The target is a 4Fe-4S ferredoxin-type domain-containing protein from Thermococci.

Target sequence: MLKESLCIGCGICAKACPFNAISIFEEEVRKIVFEPAKCGECEYECNDACPTHAIDGKPDDATLLFEYAHCARCGKKLKHVLKEAEYLSKKLESMGEDSQIAYLCDECKRKKIFDVATKYEGYLG

Starting antibody Fv, with heavy (HC) and light (LC) chains each numbered sequentially: VH: QVQLVQSGAEVKKPGASVKVSCKAFGYTFTSYDMHWVRQAPGQGLEWVGWISLDDGEARYAQKFQGRVTMTRDTSISTAYMELSRLRSDDTAVYYCARLYTGDYIYFDSWGQGTMVTVSS VL: DIQMTQSPSSVSASVGDRVTIACQASQYINKMLNWYQQRPGKAPQLLIYAASTLQSGVPSRFSGSGSGTDFTLTINSLQPEDFATYYCQQTYHFGYTFGGGTKLEIK

Backbone model:
């Protein structure tokens, strides 16, 4: 069973499947194709690999489409899809970490303004 | 104290170009991105585009693509926005705004605005 | 582009009133929404960021709430200086689109 609403489009399940029953295509969007007819005798590696537990047992036959994320500061297309960024953002926030980094490219992460630098630059005595 | 000071009001005829300047004070100019936002009389705020003041890369709203150019001169801490092939519906106040990128993103400082009037 | 829809477009209110302004995004934007205040003849000023966090120096009568697509700005006990236009802005997707604005007028 595939709980599509829980799927974040990460594709980790495709890497975990020993029978290639799950495929990823990187086009204008990321496409993930679940072909349970290709399943064989396995230990349900796709279930264990799924970070949101979207797969319970044998997945349903499905094709899911995911939009890529774009850097919130500069607009560059990221390698991650938007639902992955949303998942990471929520995880970081729950840990009290900076959740904005989930939506930034590597260059813009390095350009972030830290509290210390901002305080010195903006101070007028 | 952070301050953005823009060039004075401009009156232009349709088909002309205008170049608005925005000079920054009180901070390291290249550490922050600059955005341009316009406001037609009696209307709301409209995002025009962005420039990275570090390397000069710029991106524009689709509506302005091909008519707007954003540049900067780091030696005088000044950003520029040039809008070409002006028409009457380009009449607006044009603002520069400094982007703060910390844990969250927002415009933390705005220029005073530059009125550009396009009339025949 | 993410479309931001504000309502109402204008509101008349008296000093001391409670006013609520709504902002709706055309798609999920987490809490990456800012509110700006613009007094007549002045540049906009940041009021609230991250949907609910007040900028330094903003009076506590202002509050923001919401996440996802639906957001509100509330002014409790309206003061004379609060008669201005209010804009929401998304920062989820590059391009940072604004709402159409809500003009708050004295009754």
């Amino acid at each position: 069973m595939l709980k599509e609403s829980l799927c974040i489009g990460c594709g980790i399940c495709a890497k975990a499947c020993p029978f290639n029953a799950i495929s990823i295509f990187e086009e204008e969007v990321r496409k993930i194709v679940f072909e349970p007819a290709k399943c064989g005798e396995c230990e349900y590696e796709c279930n264990d690999a799924c970070p949101t537990h979207a797969i319970d047992g044998k997945p349903d036959d499905a094709t899911l489409l995911f939009e890529y994320a774009h850097c919130a500061r500069c607009g560059k297309k990221l390698k991650h899809v938007l639902k992955e960024a949303e998942y990471l953002s929520k995880k970081l926030e729950s840990m009290g970490e900076d959740s904005q980094i989930a939506y930034l490219c590597d260059e813009c992460k390095r350009k972030k303004i830290f509290d210390v630098a901002t305080k010195y630059e903006g101070y007028l005595g | 104290q952070v301050q953005l000071v823009q060039s004075g009001a401009e009156v232009k005829k349709p088909g002309a170009s205008v170049k608005v300047s925005c000079k920054a004070f009180g901070y390291t100019f290249t550490s922050y991105d600059m955005h341009w936002v316009r406001q037609a009389p009696g209307q709301g705020l409209e995002w025009v585009g962005w420039i990275s003041l570090d390397d000069g890369e710029a991106r524009y709203a689709q509506k302005f693509q091909g008519r707007v150019t954003m540049t900067r001169d780091t030696s005088i801490s000044t950003a520029y926005m040039e809008l070409s092939r002006l028409r009457s519906d380009d009449t607006a106040v044009y603002y520069c705004a400094r982007l703060y990128t910390g844990d969250y993103i927002y415009f933390d400082s705005w220029g005073q605005g530059t009125m550009v009037t396009v009339s025949s | 582009d993410i479309q931001m829809t504000q309502s109402p477009s204008s509101v008349s209110a008296s000093v001391g009133d409670r006013v609520t302004i709504a902002c709706q995004a055309s798609q999920y934007i987490n809490k990456m929404l800012n509110w700006y205040q613009q007094r007549p003849g002045k540049a906009p000023q940041l009021l609230i960021y991250a949907a609910s966090t007040l900028q330094s120096g903003v009076p506590s009568r202002f509050s923001g709430s919401g996440s996802g697509t639906d957001f509100t700005l509330t002014i409790n006990s309206l003061q004379p200086e609060d008669f201005a236009t209010y804009y929401c802005q998304q920062t989820y997707h590059f391009g940072y689109t604004f709402g159409g604005g809500t003009k708050l007028e004295i009754k």

All structures and effects on binding described here come from computation, not from measurement.

## Variant 1: HC I105F

HC I105F, in CDR-H3, is predicted to strengthen binding and becomes the incumbent. The isoleucine rests against target Ala72 and Gln100, whereas the phenylalanine keeps Gln100 and reaches Arg73 and Leu104. The larger ring probably fills the space between the target's loop and helix more completely. Elsewhere, LC Asn30 gains a hydrogen bond to target Ser99, while LC Tyr28 and Tyr92 let go of target Glu86 and LC Met32 leaves target Tyr103.

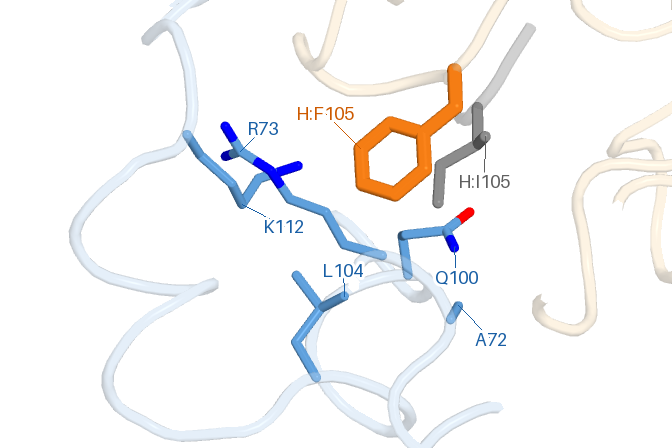
HC I105F, with the old side chain in gray, the new one in orange, and target Ala72, Arg73, Gln100 and Leu104 in blue. Each close-up shows one of several predicted models, with close polar atoms joined by dashes; the text follows the consensus of the predictions, so the two can differ.

## Variant 2: HC D55L and D103T, LC N30R and Y92V

The variant combining HC D55L and D103T with LC N30R and Y92V is expected to be a stronger binder, and all four mutations are carried forward. In the incumbent, HC Asp55 lies near target Glu107, and HC Asp103 near target Asp98 and Asp115, so neutral replacements plausibly relieve repulsion. HC Leu55 only grazes the surface. HC Thr103 gives up the aspartate's salt bridge to target Lys119 but hydrogen-bonds to Glu121 and, through its backbone, to Lys112.

LC Arg30 adds a salt bridge to target Glu93, and LC Val92 still touches target Tyr103, without the former hydrogen bond. The pose also shifts, and no single mutation can be given the credit.

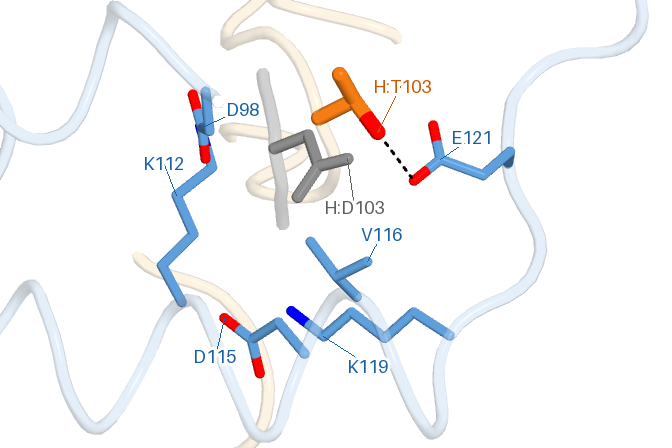
HC D103T with target Asp98, Lys112, Asp115, Lys119 and Glu121.

## Variant 3: LC R30N

The calculation favors LC R30N, which returns this CDR-L1 position to asparagine and gives the new incumbent. The arginine pairs with target Glu93 and hydrogen-bonds to Ser99. The asparagine bonds to target Ser89 and Ser99, while LC Lys31 takes over the Glu93 salt bridge and LC Met32 settles against Ser99. The short amide seems to suit the serines and leave the glutamate to its neighbor. This also suggests that the previous variant gained in spite of its arginine.

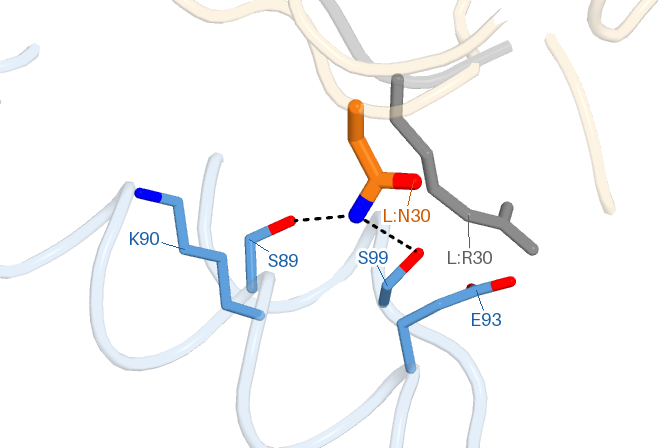
LC R30N with target Ser89, Lys90, Glu93 and Ser99.

## Variant 4: HC T103H

HC T103H leaves predicted binding essentially unchanged, so the threonine stays. Both residues hydrogen-bond to target Lys112 through their backbone, and the histidine adds a contact with target Asp98 that brings no evident benefit. A main-chain interaction would explain why such different side chains are interchangeable here.

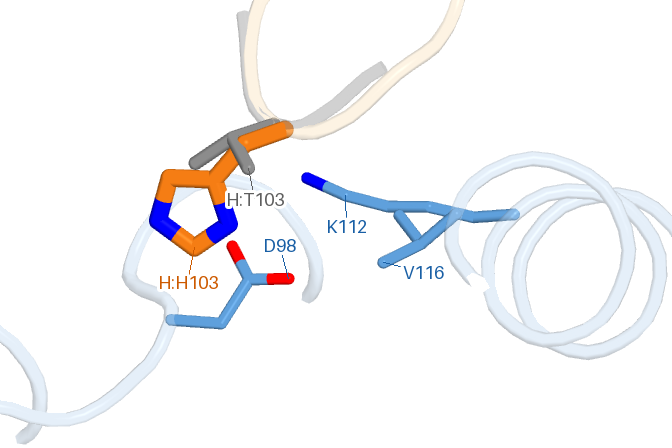
HC T103H beside target Asp98, Lys112 and Val116.

## Variant 5: HC S31I

In CDR-H1, HC S31I is predicted to weaken binding and is dropped. The serine just brushes target Lys119, and the isoleucine makes equally marginal contact with Arg73 and Asp115. The cost may be indirect: HC Thr101 loses its hydrogen bond to target Lys119, as though the bulkier residue disturbs its surroundings. A new salt bridge from HC Asp54 to target Lys111 apparently does not compensate.

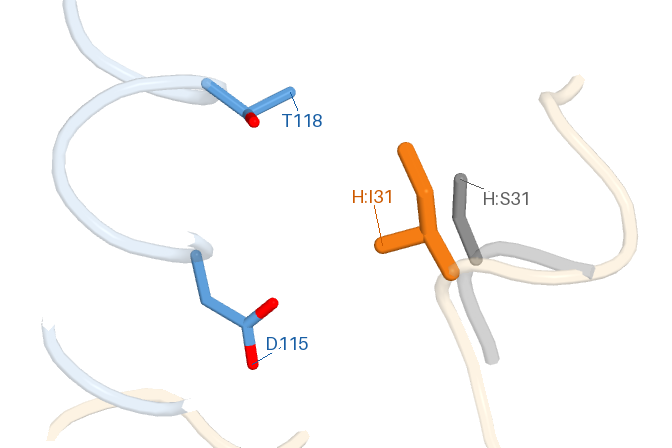
HC S31I with target Asp115 and Thr118.

## Variant 6: HC T101I, T103D and F105P, LC H93R

Together, HC T101I, T103D and F105P and LC H93R are strongly disfavored by the calculation, and the incumbent stands. The variant cannot be placed reliably on the target, so we can reason only from the old contacts. Isoleucine lacks the hydroxyl of HC Thr101, a residue that hydrogen-bonds to target Asp115 and Lys119. Proline removes the HC Phe105 ring and constrains the loop, HC Asp103 returns a charge to an acidic neighborhood, and arginine replaces the LC histidine lying against target Leu82. Any of these could contribute.

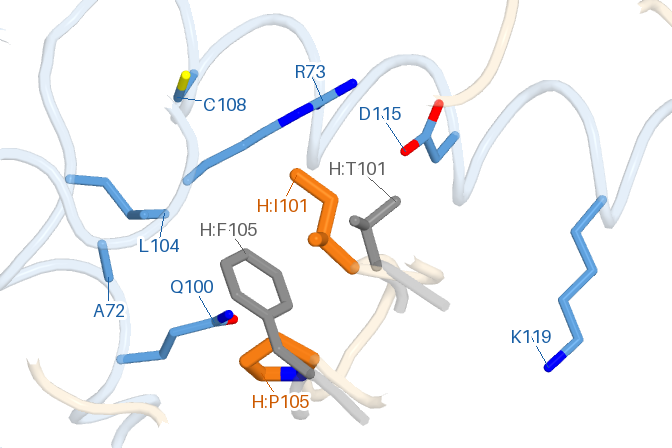
HC T101I and F105P with target Ala72, Arg73, Gln100, Leu104, Asp115 and Lys119.

## Variant 7: HC D33Q, S52E, L55W and T103Y

With HC D33Q, S52E, L55W and T103Y, the antibody is expected to be a much weaker binder, and none is kept. Again there is no trustworthy structure of the complex. D33Q removes the charge that pairs with target Arg73, which is a reasonable suspect. The other mutations enlarge residues that only skim target Glu107 and Lys111 or use their backbone to bond to Lys112, and their effects cannot be separated.

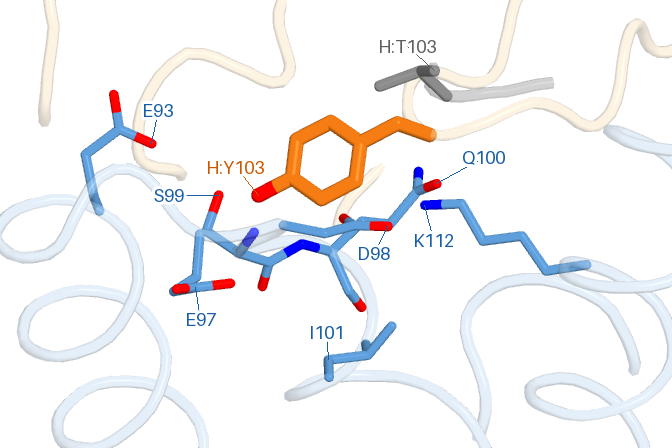
HC T103Y laid onto the incumbent's pose, with target Glu97, Asp98, Gln100 and Lys112.

## Variant 8: LC V92F

LC V92F, in CDR-L3, is disfavored by the calculation, so the valine remains. The phenylalanine keeps the contact with target Tyr103 and extends to Gln100, but LC Lys31 loses its salt bridge to target Glu93 and LC Met32 comes off target Ser99. The ring may crowd CDR-L1, outweighing the contacts gained here and elsewhere. That reading fits the earlier replacement of tyrosine by valine, although that mutation came in a group.

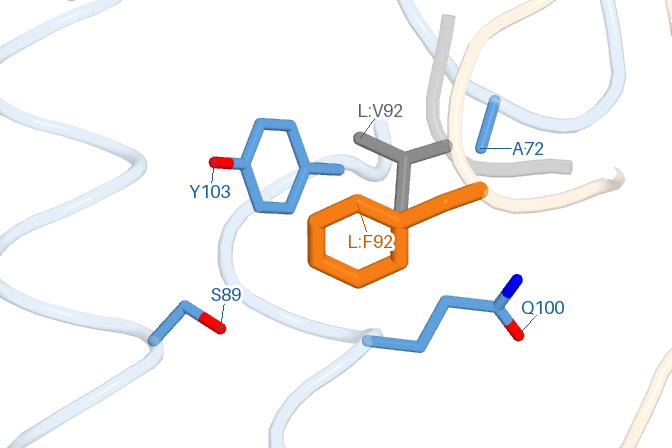
LC V92F among target Ala72, Ser89, Gln100 and Tyr103.

## Variant 9: LC F94Q

The LC F94Q variant is expected to be a weaker binder and is set aside. The phenylalanine lies along target Arg73, Cys74 and Gly75, whereas the glutamine touches only Gly75. A broad, flat ring probably covers this loop in a way that a flexible polar side chain cannot.

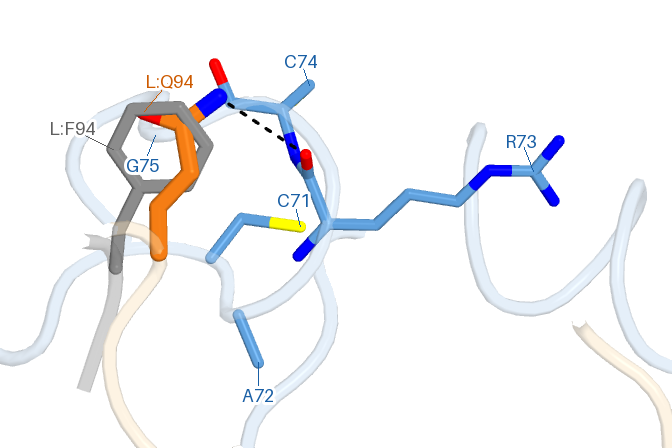
LC F94Q and the target loop from Cys71 to Gly75.

## Variant 10: HC S31D, T101D and T103D, LC M32E

Introducing HC S31D, T101D and T103D along with LC M32E is predicted to weaken binding, and the incumbent is retained. HC Asp101 forms a salt bridge with target Arg73 but forfeits the threonine's hydrogen bonds to Asp115 and Lys119. HC Asp103 loses the backbone bond to target Lys112, HC Asp31 finds no stable partner, and LC Glu32 scarcely reaches target Gln100, where the methionine sat snugly.

The pose shifts, bringing LC Gln27 against target Leu82 and Glu86 and parting LC Lys31 from target Glu93. So much negative charge may be a poor match for a surface with acids of its own, though the individual costs are unknown.

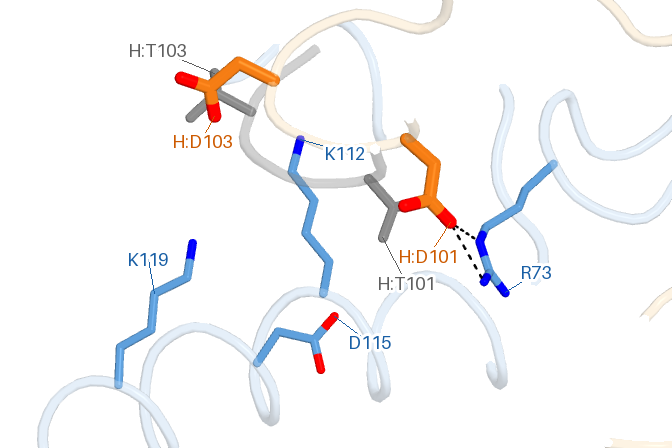
HC T101D and T103D with target Arg73, Lys112, Asp115 and Lys119.

## Variant 11: HC Y32D

The calculation is indifferent to HC Y32D, and the incumbent keeps its tyrosine. Packing against target Lys119 gives way to a salt bridge with the same lysine, and neighboring HC Asp33 adds packing against target Arg73. The ion pair seems to be worth about as much as the aromatic contact it replaces.

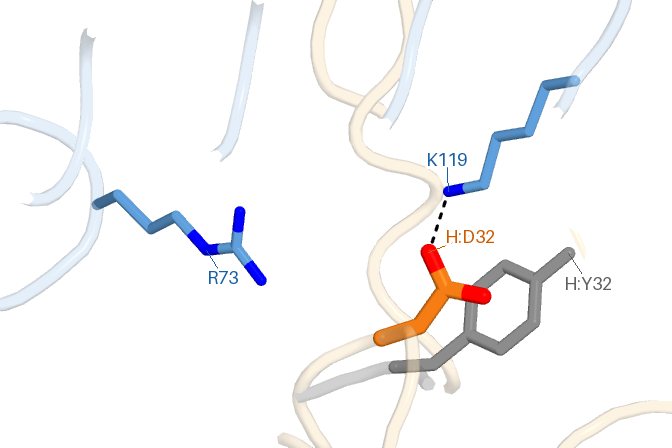
HC Y32D with target Arg73 and Lys119.

## Variant 12: HC S31G

HC S31G is predicted to neither strengthen nor weaken binding, and is not adopted. The serine has only a glancing contact with target Lys119, as the glycine does with Arg73. Taken with the isoleucine result, this suggests that the hydroxyl matters little and that being small is enough.

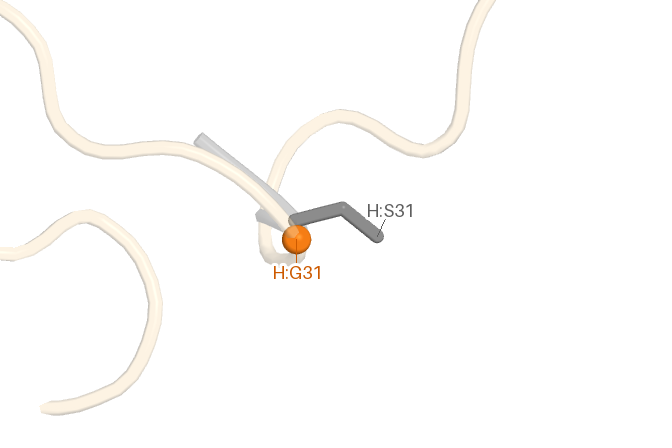
HC S31G, with no target residue near enough to be drawn.

## Variant 13: HC D33N

HC D33N is predicted to weaken binding greatly, so the aspartate stays. Its salt bridge with target Arg73 dwindles to a faint contact, and HC Trp50 loses its hydrogen bond to that arginine's backbone. Because asparagine is nearly the same size and shape as aspartate, the result points to the charge itself. Loss of the same charge could account for the outcome of the variant containing D33Q.

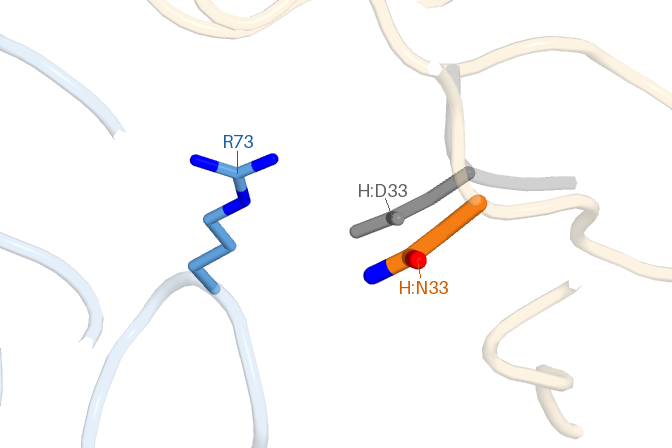
HC D33N beside target Arg73.

## Variant 14: HC Y32E, G102E and F105W, LC Y28K

The calculation strongly disfavors the combination of HC Y32E, G102E and F105W with LC Y28K, and it is discarded. HC Trp105 touches the same residues as the phenylalanine, and HC Glu102 gains a backbone hydrogen bond to target Lys112. However, HC Glu32 has no lasting contact, and LC Lys28 keeps target Glu86 but loses Lys90. The pose moves, and HC Thr101 loses its interactions with target Arg73, Asp115 and Lys119. Replacing the adjacent glycine might reshape CDR-H3, but this variant does not isolate that effect.

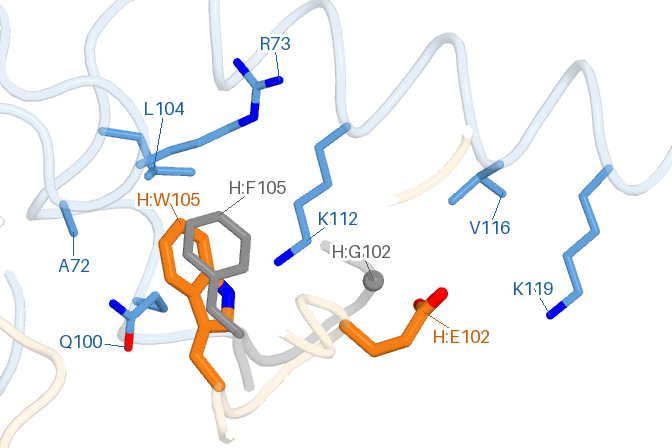
HC F105W and G102E with target Ala72, Arg73, Gln100, Leu104 and Lys112.

## The final design and what the target wants

The best design overall is variant 3, which carries HC D55L, D103T and I105F and LC Y92V. It is expected to be a much stronger binder than the start, and its interface is modelled with confidence.

Final sequence: VH: QVQLVQSGAEVKKPGASVKVSCKAFGYTFTSYDMHWVRQAPGQGLEWVGWISLDLGEARYAQKFQGRVTMTRDTSISTAYMELSRLRSDDTAVYYCARLYTGTYFYFDSWGQGTMVTVSS VL: DIQMTQSPSSVSASVGDRVTIACQASQYINKMLNWYQQRPGKAPQLLIYAASTLQSGVPSRFSGSGSGTDFTLTINSLQPEDFATYYCQQTVHFGYTFGGGTKLEIK

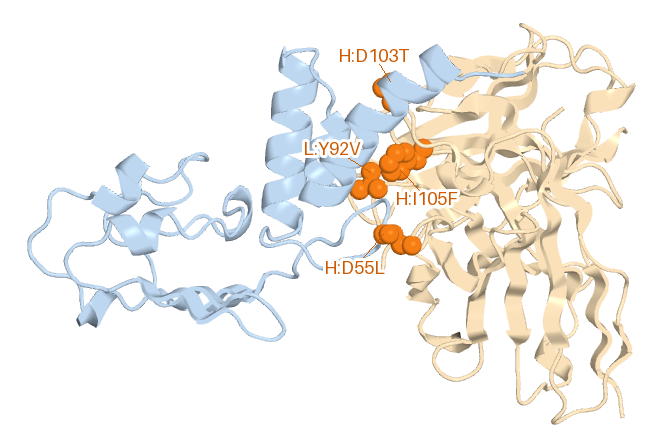
The final complex, with the target in pale blue, the binder in pale orange and side chains that differ from the start as orange spheres.

The predictions favor a binder built around the target loop from Ala72 to Gly75. The clearest requirement is a negative charge at HC 33, opposite target Arg73. Phenylalanine is preferred at LC 94, along the loop, and at HC 105, where it also reaches target Gln100 and Leu104. HC Trp50, HC Arg59 and LC Tyr96 hydrogen-bond to the loop's backbone, though none was varied.

Against the helices, the calculation prefers compact residues: asparagine over arginine at LC 30 and valine over phenylalanine at LC 92, both leaving LC Lys31 paired with target Glu93. A hydrogen-bonding threonine at HC 101 and uncharged residues at HC 55 and 103 also appear suitable, although that evidence comes from combined mutations. There is latitude for tyrosine or aspartate at HC 32, serine or glycine at HC 31, and threonine or histidine at HC 103.

The predictions argue against neutralizing HC Asp33, removing the ring at LC 94, adding bulk at HC 31 or LC 92, and introducing several acids at once.